# Nanobody mutations against a PDZ domain-containing protein

The target is a PDZ domain-containing protein from Ovalentaria.

Target sequence: MERRGRAGLQPAGAGEGGGWVLVEARLQGGAPWGFTVQGGLEHGQPLIISKVEEGGKADSVERPLLAGDEIIIINGVELSGYRQEAIALIKGSFKTLQLTVRRFLSTYFSCHLVKSGENSSFL

Starting nanobody, numbered sequentially along the chain: QVKLEESGGGLVQAGGSLRLSCAASGSTDSIQSMGWFRQAPGKEREFVADIILIINRTYYADSVKGRFTIYRDNYKNTVYLQMNSLKPEDTAVYYCNAADALEEKQYWGQGTQVTVSS

The two are predicted to dock like this:
Amino acid sequence: MERRGRAGLQPAGAGEGGGWVLVEARLQGGAPWGFTVQGGLEHGQPLIISKVEEGGKADSVERPLLAGDEIIIINGVELSGYRQEAIALIKGSFKTLQLTVRRFLSTYFSCHLVKSGENSSFL
Amino acid sequence: QVKLEESGGGLVQAGGSLRLSCAASGSTDSIQSMGWFRQAPGKEREFVADIILIINRTYYADSVKGRFTIYRDNYKNTVYLQMNSLKPEDTAVYYCNAADALEEKQYWGQGTQVTVSS
């Protein structure tokens, strides 16, 4: 799919997409949090949110998580990149879960589809 | 409102090195990451490198890993891109980018030309 994304034709100053941002999400109420992760350093891959449950906790906050987000901080703890560490931190969260994720902002309707697949963990 | 000013571009022979600088000014207290993208003629703008300022975590496009290094000045809102072992395919306009703590807000510089001759 071709991006319409000549947004870089006017790259100065504006809050247009086409780059990376950090998003902090604060989830309440305990598990299930309503998202799936895949990848991780065990597989030489970034730890990526692969799916966000429609209407779940991760979808229903002011700054929702999105598929394609890379998880970098959980509850103030910078991740090493290993999925097992991330899962342990998430499962150790009782009533609240705070995530900082790295997100690409698309300049066009070219979706960054994260494939569901092997090594996904529902959380 | 944040302004980004790139410098350090120019003409260099293949195998050479350049260092790009990007200085941020204005309301910079909420900038959480800064990085570089590039756009060659007739191509889409592509990611080069990024640094998350508070934790110094760096990211690189596969095409530049091992050749380019992004780093910050601890006392200024300035990031640098050290580009070594330059190849003709690195020829592009390089744009600085900064991400604000306010979700989905980004700033872009005007770009600096890097031309690598064979």

All structures and binding outcomes here come from computation, not experiment.

## 1. Gln32 to Arg and Ser33 to Pro

In the binder's CDR1, Gln32 rests against target Leu22, and Ser33 only grazes target Trp20. Does mutating them to Arg and Pro reduce predicted binding?

No, it increases it, and this variant becomes the current lead. Arg32 keeps the Leu22 contact, while Pro33 meets target Val21. The pose shifts: binder Tyr59 gains a hydrogen bond to target Glu70, and binder Glu103 loses its salt bridge to target Arg63, among other changes. A closer fit along the target's strand may help, but neither mutation can be credited alone.

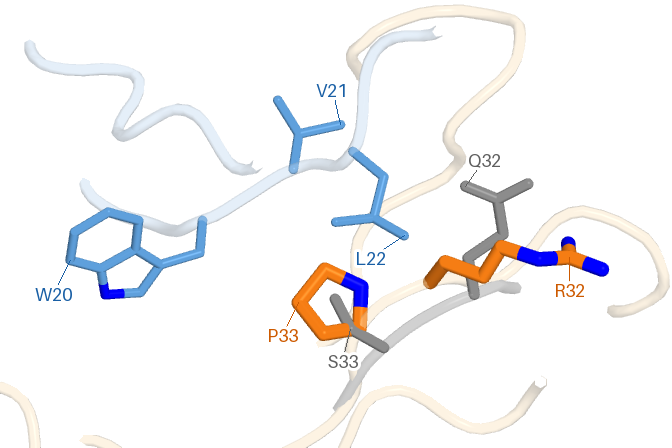
Gln32 to Arg and Ser33 to Pro beside target Trp20, Val21 and Leu22, with old side chains gray, new ones orange and target residues blue. These views use one predicted model apiece and draw its polar contacts as dashes; the text goes by what most predictions agree on, which may be fewer bonds.

## 2. Tyr107 to His

Binder Tyr107, in CDR3, has no lasting contact with the target. Would you estimate that His here improves, impairs or maintains binding?

It likely impairs it. His107 makes no stable contact either, so the contacts leave the decline unexplained.

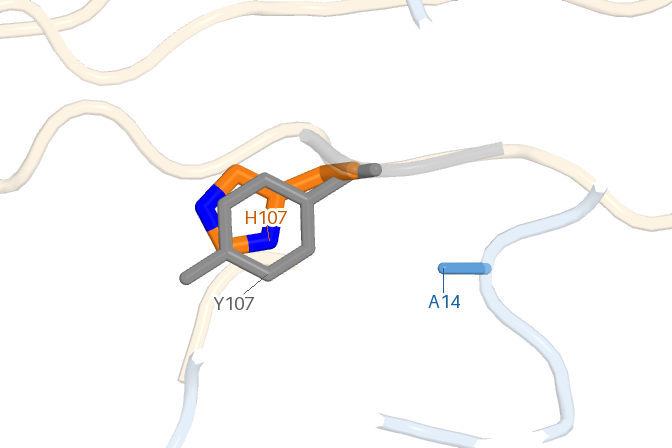
Tyr107 to His, shown with target Ala14.

## 3. Ala101 to Arg

Ala101, in the binder's CDR3, lies against target Leu22, and its backbone hydrogen-bonds to target Arg63. Would Arg make the binder better?

Probably not; it looks far worse, and no reliable pose emerges. A long, positive side chain may crowd this spot and repel Arg63.

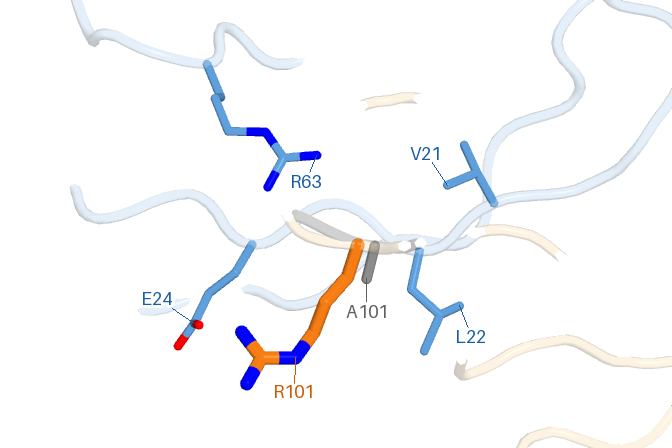
Ala101 to Arg, overlaid on the lead's pose near target Val21, Leu22, Glu24 and Arg63.

## 4. Arg57 to Tyr

Binder Arg57, in CDR2, leans on target Ile72 and hydrogen-bonds to the backbone of target Leu79. How would you characterise the effect of Tyr here?

Very unfavourable: predicted binding suffers greatly, and the binder cannot be placed with confidence. Arg offers a flexible stem and a positive, hydrogen-donating tip near the target's acidic Glu70 and Glu78. A rigid, neutral ring probably cannot do the same job.

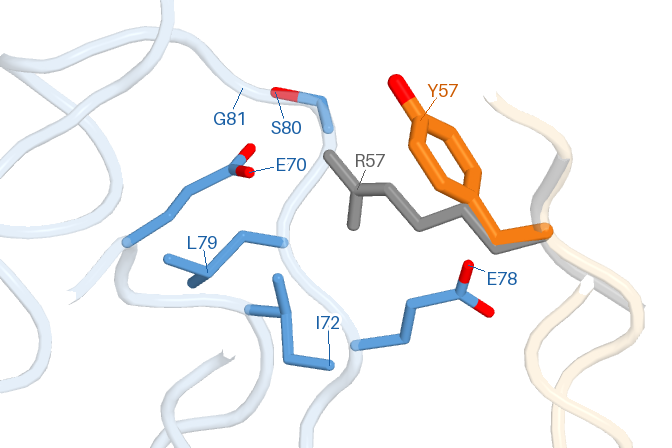
Arg57 to Tyr, overlaid on the lead's pose near target Glu70, Ile72, Glu78 and Leu79.

## 5. Arg57 to Trp

The lead still has Arg57 touching target Ile72 and bonding to the Leu79 backbone. Is predicted binding lower or higher with Trp in its place?

Much lower, again without a dependable pose. Trp can donate a hydrogen bond, but like Tyr it is bulky and uncharged, which suggests that Arg's charge and reach matter more than a broad packing surface.

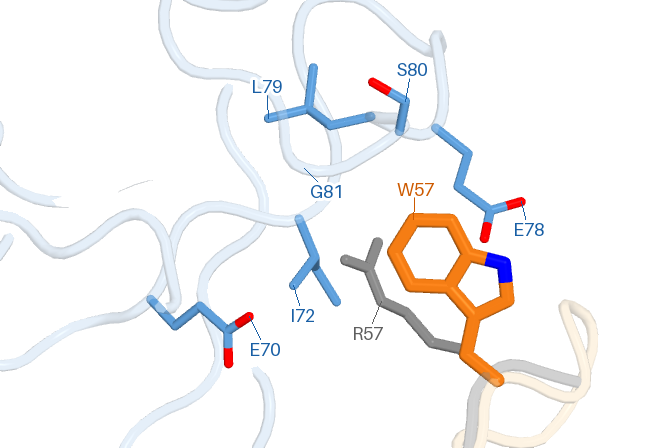
Arg57 to Trp, overlaid on the lead's pose near target Glu70, Ile72, Glu78 and Leu79.

## 6. Tyr107 to Gln

Binder Tyr107 forms no persistent contact with the target. Is a Gln variant expected to bind worse than the current lead?

Yes, worse. Gln107 also stays clear, but binder Ala101 loses its hydrogen bond to target Arg63, and binder Glu104 loses both its contact with target Val23 and its salt bridge to target Arg103. Since His also falls short, Tyr may help hold CDR3 in shape.

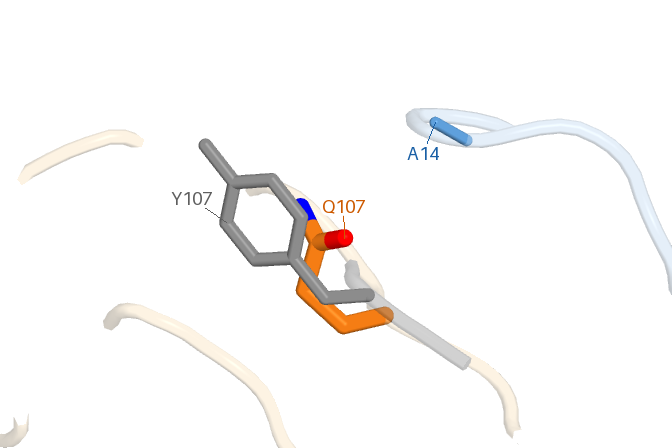
Tyr107 to Gln, shown with target Ala14.

## 7. Asp50 to Ile and Ile55 to Asn

In the binder's CDR2, Asp50 forms a salt bridge with target Arg102, and Ile55 sits against target Glu78. Does changing them to Ile and Asn, respectively, reduce predicted binding?

Yes, sharply, leaving no trustworthy pose. Ile cannot pair with Arg102, and Asn offers less nonpolar surface than the Ile it replaces. Either change could be responsible.

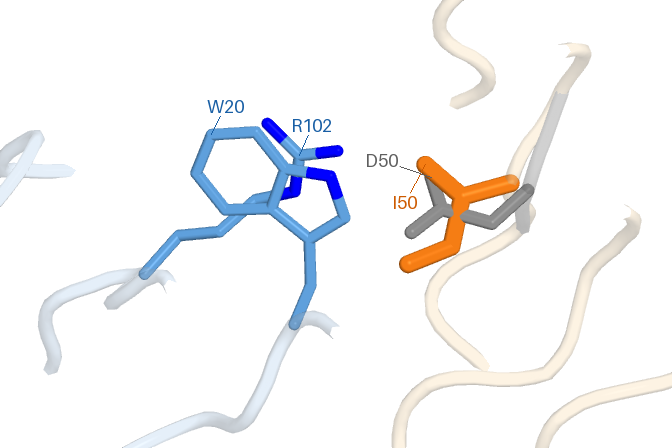
Asp50 to Ile, overlaid on the lead's pose near target Trp20 and Arg102.

## 8. Ile55 to Leu and Gln106 to Ile

Binder Ile55 touches target Glu78. Gln106, in CDR3, contacts target Gly19 and Leu105 and hydrogen-bonds to the Trp20 backbone. Do Leu55 and Ile106 together improve, impair or maintain binding?

They likely impair it severely. Leu55 keeps Glu78 and adds target Ile73, while Ile106 keeps Gly19 and Leu105 and adds target Val21. However, the Ile side chain cannot hydrogen-bond. A nonpolar group beside the target's polar backbone may be costly, though the two mutations cannot be separated.

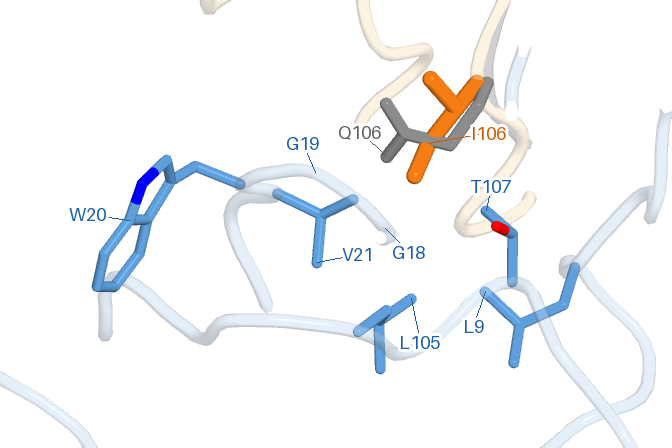
Gln106 to Ile among target Gly19, Trp20, Val21 and Leu105.

## 9. Tyr59 to Pro

Tyr59, in the binder's CDR2, hydrogen-bonds to target Glu70 and lies against both it and target Arg102. Would Pro make the binder better?

Probably not; it looks much worse, and the pose is uncertain. Pro removes both the aromatic ring and the hydroxyl, and it may also distort the binder's backbone.

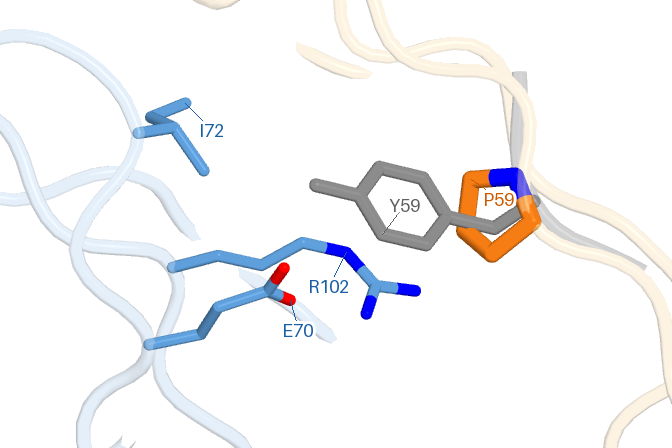
Tyr59 to Pro, overlaid on the lead's pose near target Glu70, Ile72 and Arg102.

## 10. Ile54 to Glu

Binder Ile54, in CDR2, just brushes target Ile73. What effect would you expect from Glu?

A favourable one: predicted binding improves, and this variant becomes the current lead. Glu54 has no regular partner on the target, and binder Glu104 stops packing against target Arg63, so the contacts do not account for the gain. Perhaps a charged residue suits this peripheral position better than a hydrophobic one.

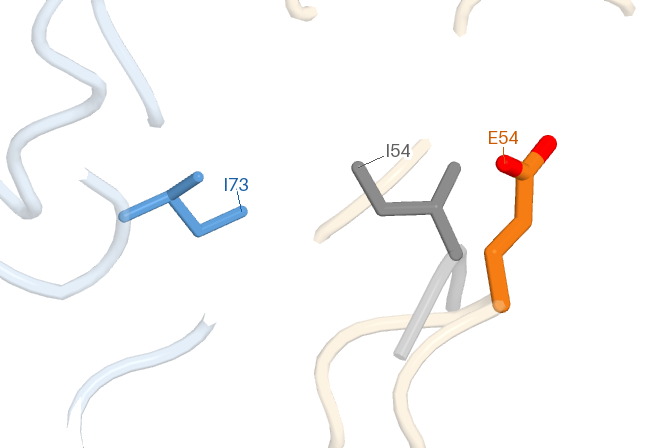
Ile54 to Glu, shown with target Ile73.

## 11. Ala99 to Tyr

Ala99, in the binder's CDR3, nestles against target Val21. Is modelled binding lower or higher after mutation to Tyr?

Far lower, with no convincing pose. The small methyl group probably lets CDR3 approach the target's strand closely, leaving too little room for a ring.

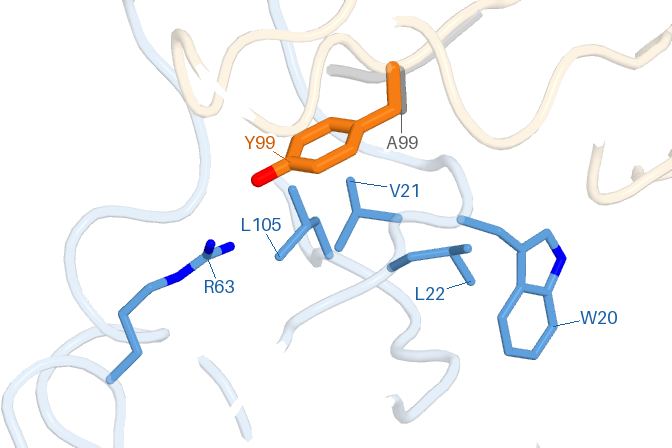
Ala99 to Tyr, overlaid on the lead's pose near target Trp20, Val21 and Leu22.

## 12. Glu103 to Met

In the current lead, CDR3 residue Glu103 has no consistent target contact. Is the Met variant predicted to bind worse?

No, they are comparable, and the lead keeps Glu. Met103 does not engage the target either, which may explain the tolerance. Binder Gln106 loses its hydrogen bond to the target's Trp20 backbone at no apparent cost, so that bond alone may not explain variant 8.

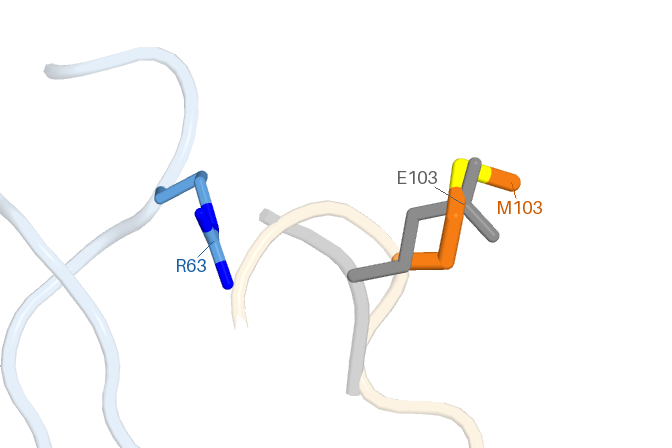
Glu103 to Met, shown with target Arg63.

## 13. Ile52 to Gln and Asn97 to Ala

Binder Ile52, in CDR2, presses on target Leu22, while Asn97, in CDR3, skims target Gly19 and Trp20. Do Gln52 and Ala97 reduce predicted binding?

Yes, greatly. The binder adopts a different pose, with Ala97 against Trp20 and Gln52 only faintly touching target Glu70 and Ile72. Losing the hydrophobic contact with Leu22 is a plausible cause, but Ala97 may contribute too.

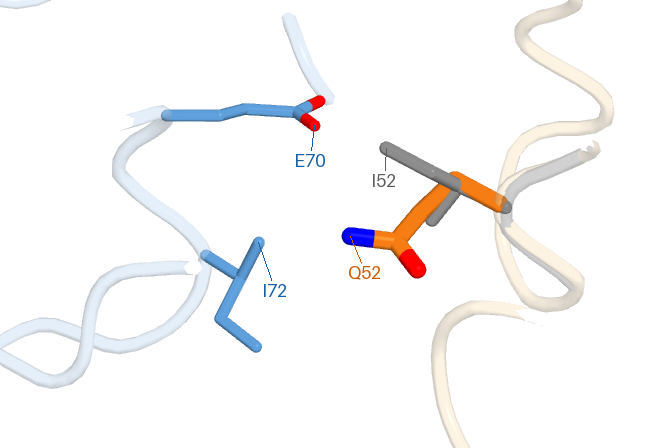
Ile52 to Gln near target Glu70 and Ile72, with the old binder overlaid on the new pose.

## 14. Pro33 to Asn

Binder Pro33 rests on target Val21 and Leu22. Would you estimate that Asn improves, impairs or maintains binding?

It likely improves it, and this variant becomes the current lead. Asn33 hydrogen-bonds to the backbone of target Trp20, probably supplying a polar partner that Pro cannot. Elsewhere, binder Ile52, Ala101 and Glu104 gain packing against target Ile72, Leu22 and Arg63, respectively.

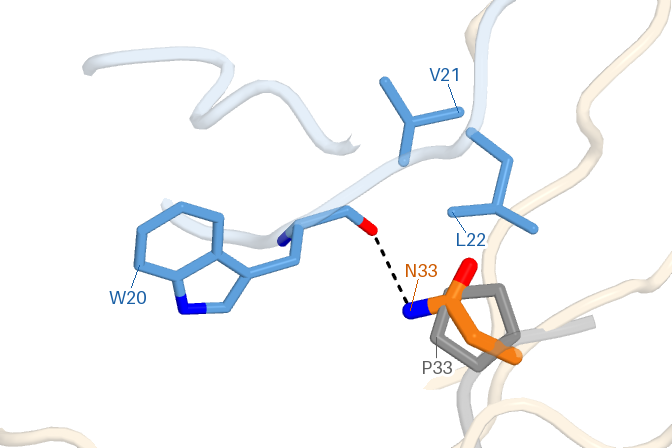
Pro33 to Asn beside target Trp20, Val21 and Leu22.

## 15. Ile55 to Thr and Arg57 to Ser

Binder Ile55 contacts target Glu78. Arg57 now forms a salt bridge with that residue, alongside its Ile72 contact and Leu79 backbone bond. Would Thr55 and Ser57 make the binder better?

Probably not; it looks far worse, and no clear pose is found. Ser lacks Arg's charge and length, in keeping with the aromatic variants, although Thr55 may share the blame.

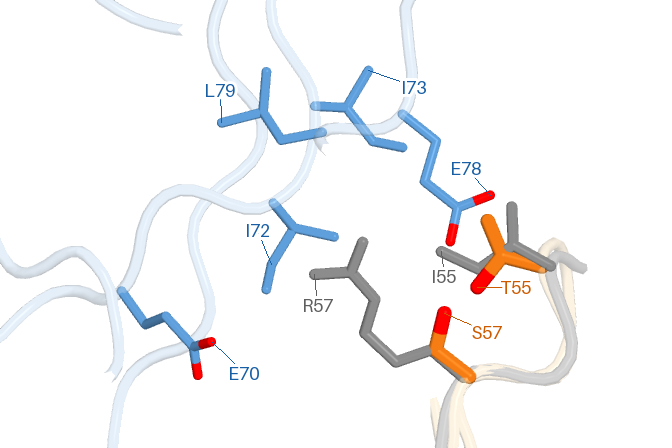
Ile55 to Thr and Arg57 to Ser, overlaid on the lead's pose near target Ile72, Glu78 and Leu79.

## What this target wants from a binder

Variant 14 is the best design overall, carrying Gln32 to Arg, Ser33 to Asn and Ile54 to Glu. Its predicted binding is far better than that of the starting design, and its interface is modelled with confidence.

Final sequence: QVKLEESGGGLVQAGGSLRLSCAASGSTDSIRNMGWFRQAPGKEREFVADIILEINRTYYADSVKGRFTIYRDNYKNTVYLQMNSLKPEDTAVYYCNAADALEEKQYWGQGTQVTVSS

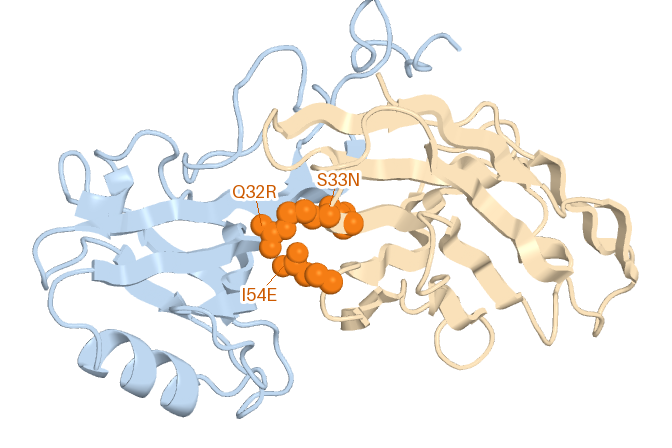
The final complex, with the target pale blue, the binder pale orange and side chains that differ from the start as orange spheres.

Along the target's Gly18 to Glu24 strand, the predictions favour close nonpolar packing combined with backbone hydrogen bonds. Binder Ala99 and Ala101 fit against Val21 and Leu22, hydrophobic Ile52 spans Leu22 and Ile72, and the amides of Asn33 and Gln106 bond to the Trp20 backbone. The framework aromatics Phe37, Phe47 and Trp108, never varied, cover target Gly18 to Trp20.

Around this strand, the predictions favour complementary charges. Binder Arg57 pairs with target Glu78 while bonding to the Leu79 backbone, and binder Tyr59 hydrogen-bonds to target Glu70. Binder Asp50 pairs with target Arg102, binder Arg32 with target Glu24, and binder Glu104 with target Arg63 and Arg103, though none of these binder residues is tested alone. Away from direct contact, Glu is preferred to Ile at binder position 54, Tyr is preferred at 107, and Met is tolerated at 103.

The predictions argue against bulky side chains at binder positions 99 and 101, aromatics at 57 and Pro at 59. Replacing Asp50, Ile52, Ile55, Asn97 or Gln106 also looks risky, although that evidence comes only from paired mutations.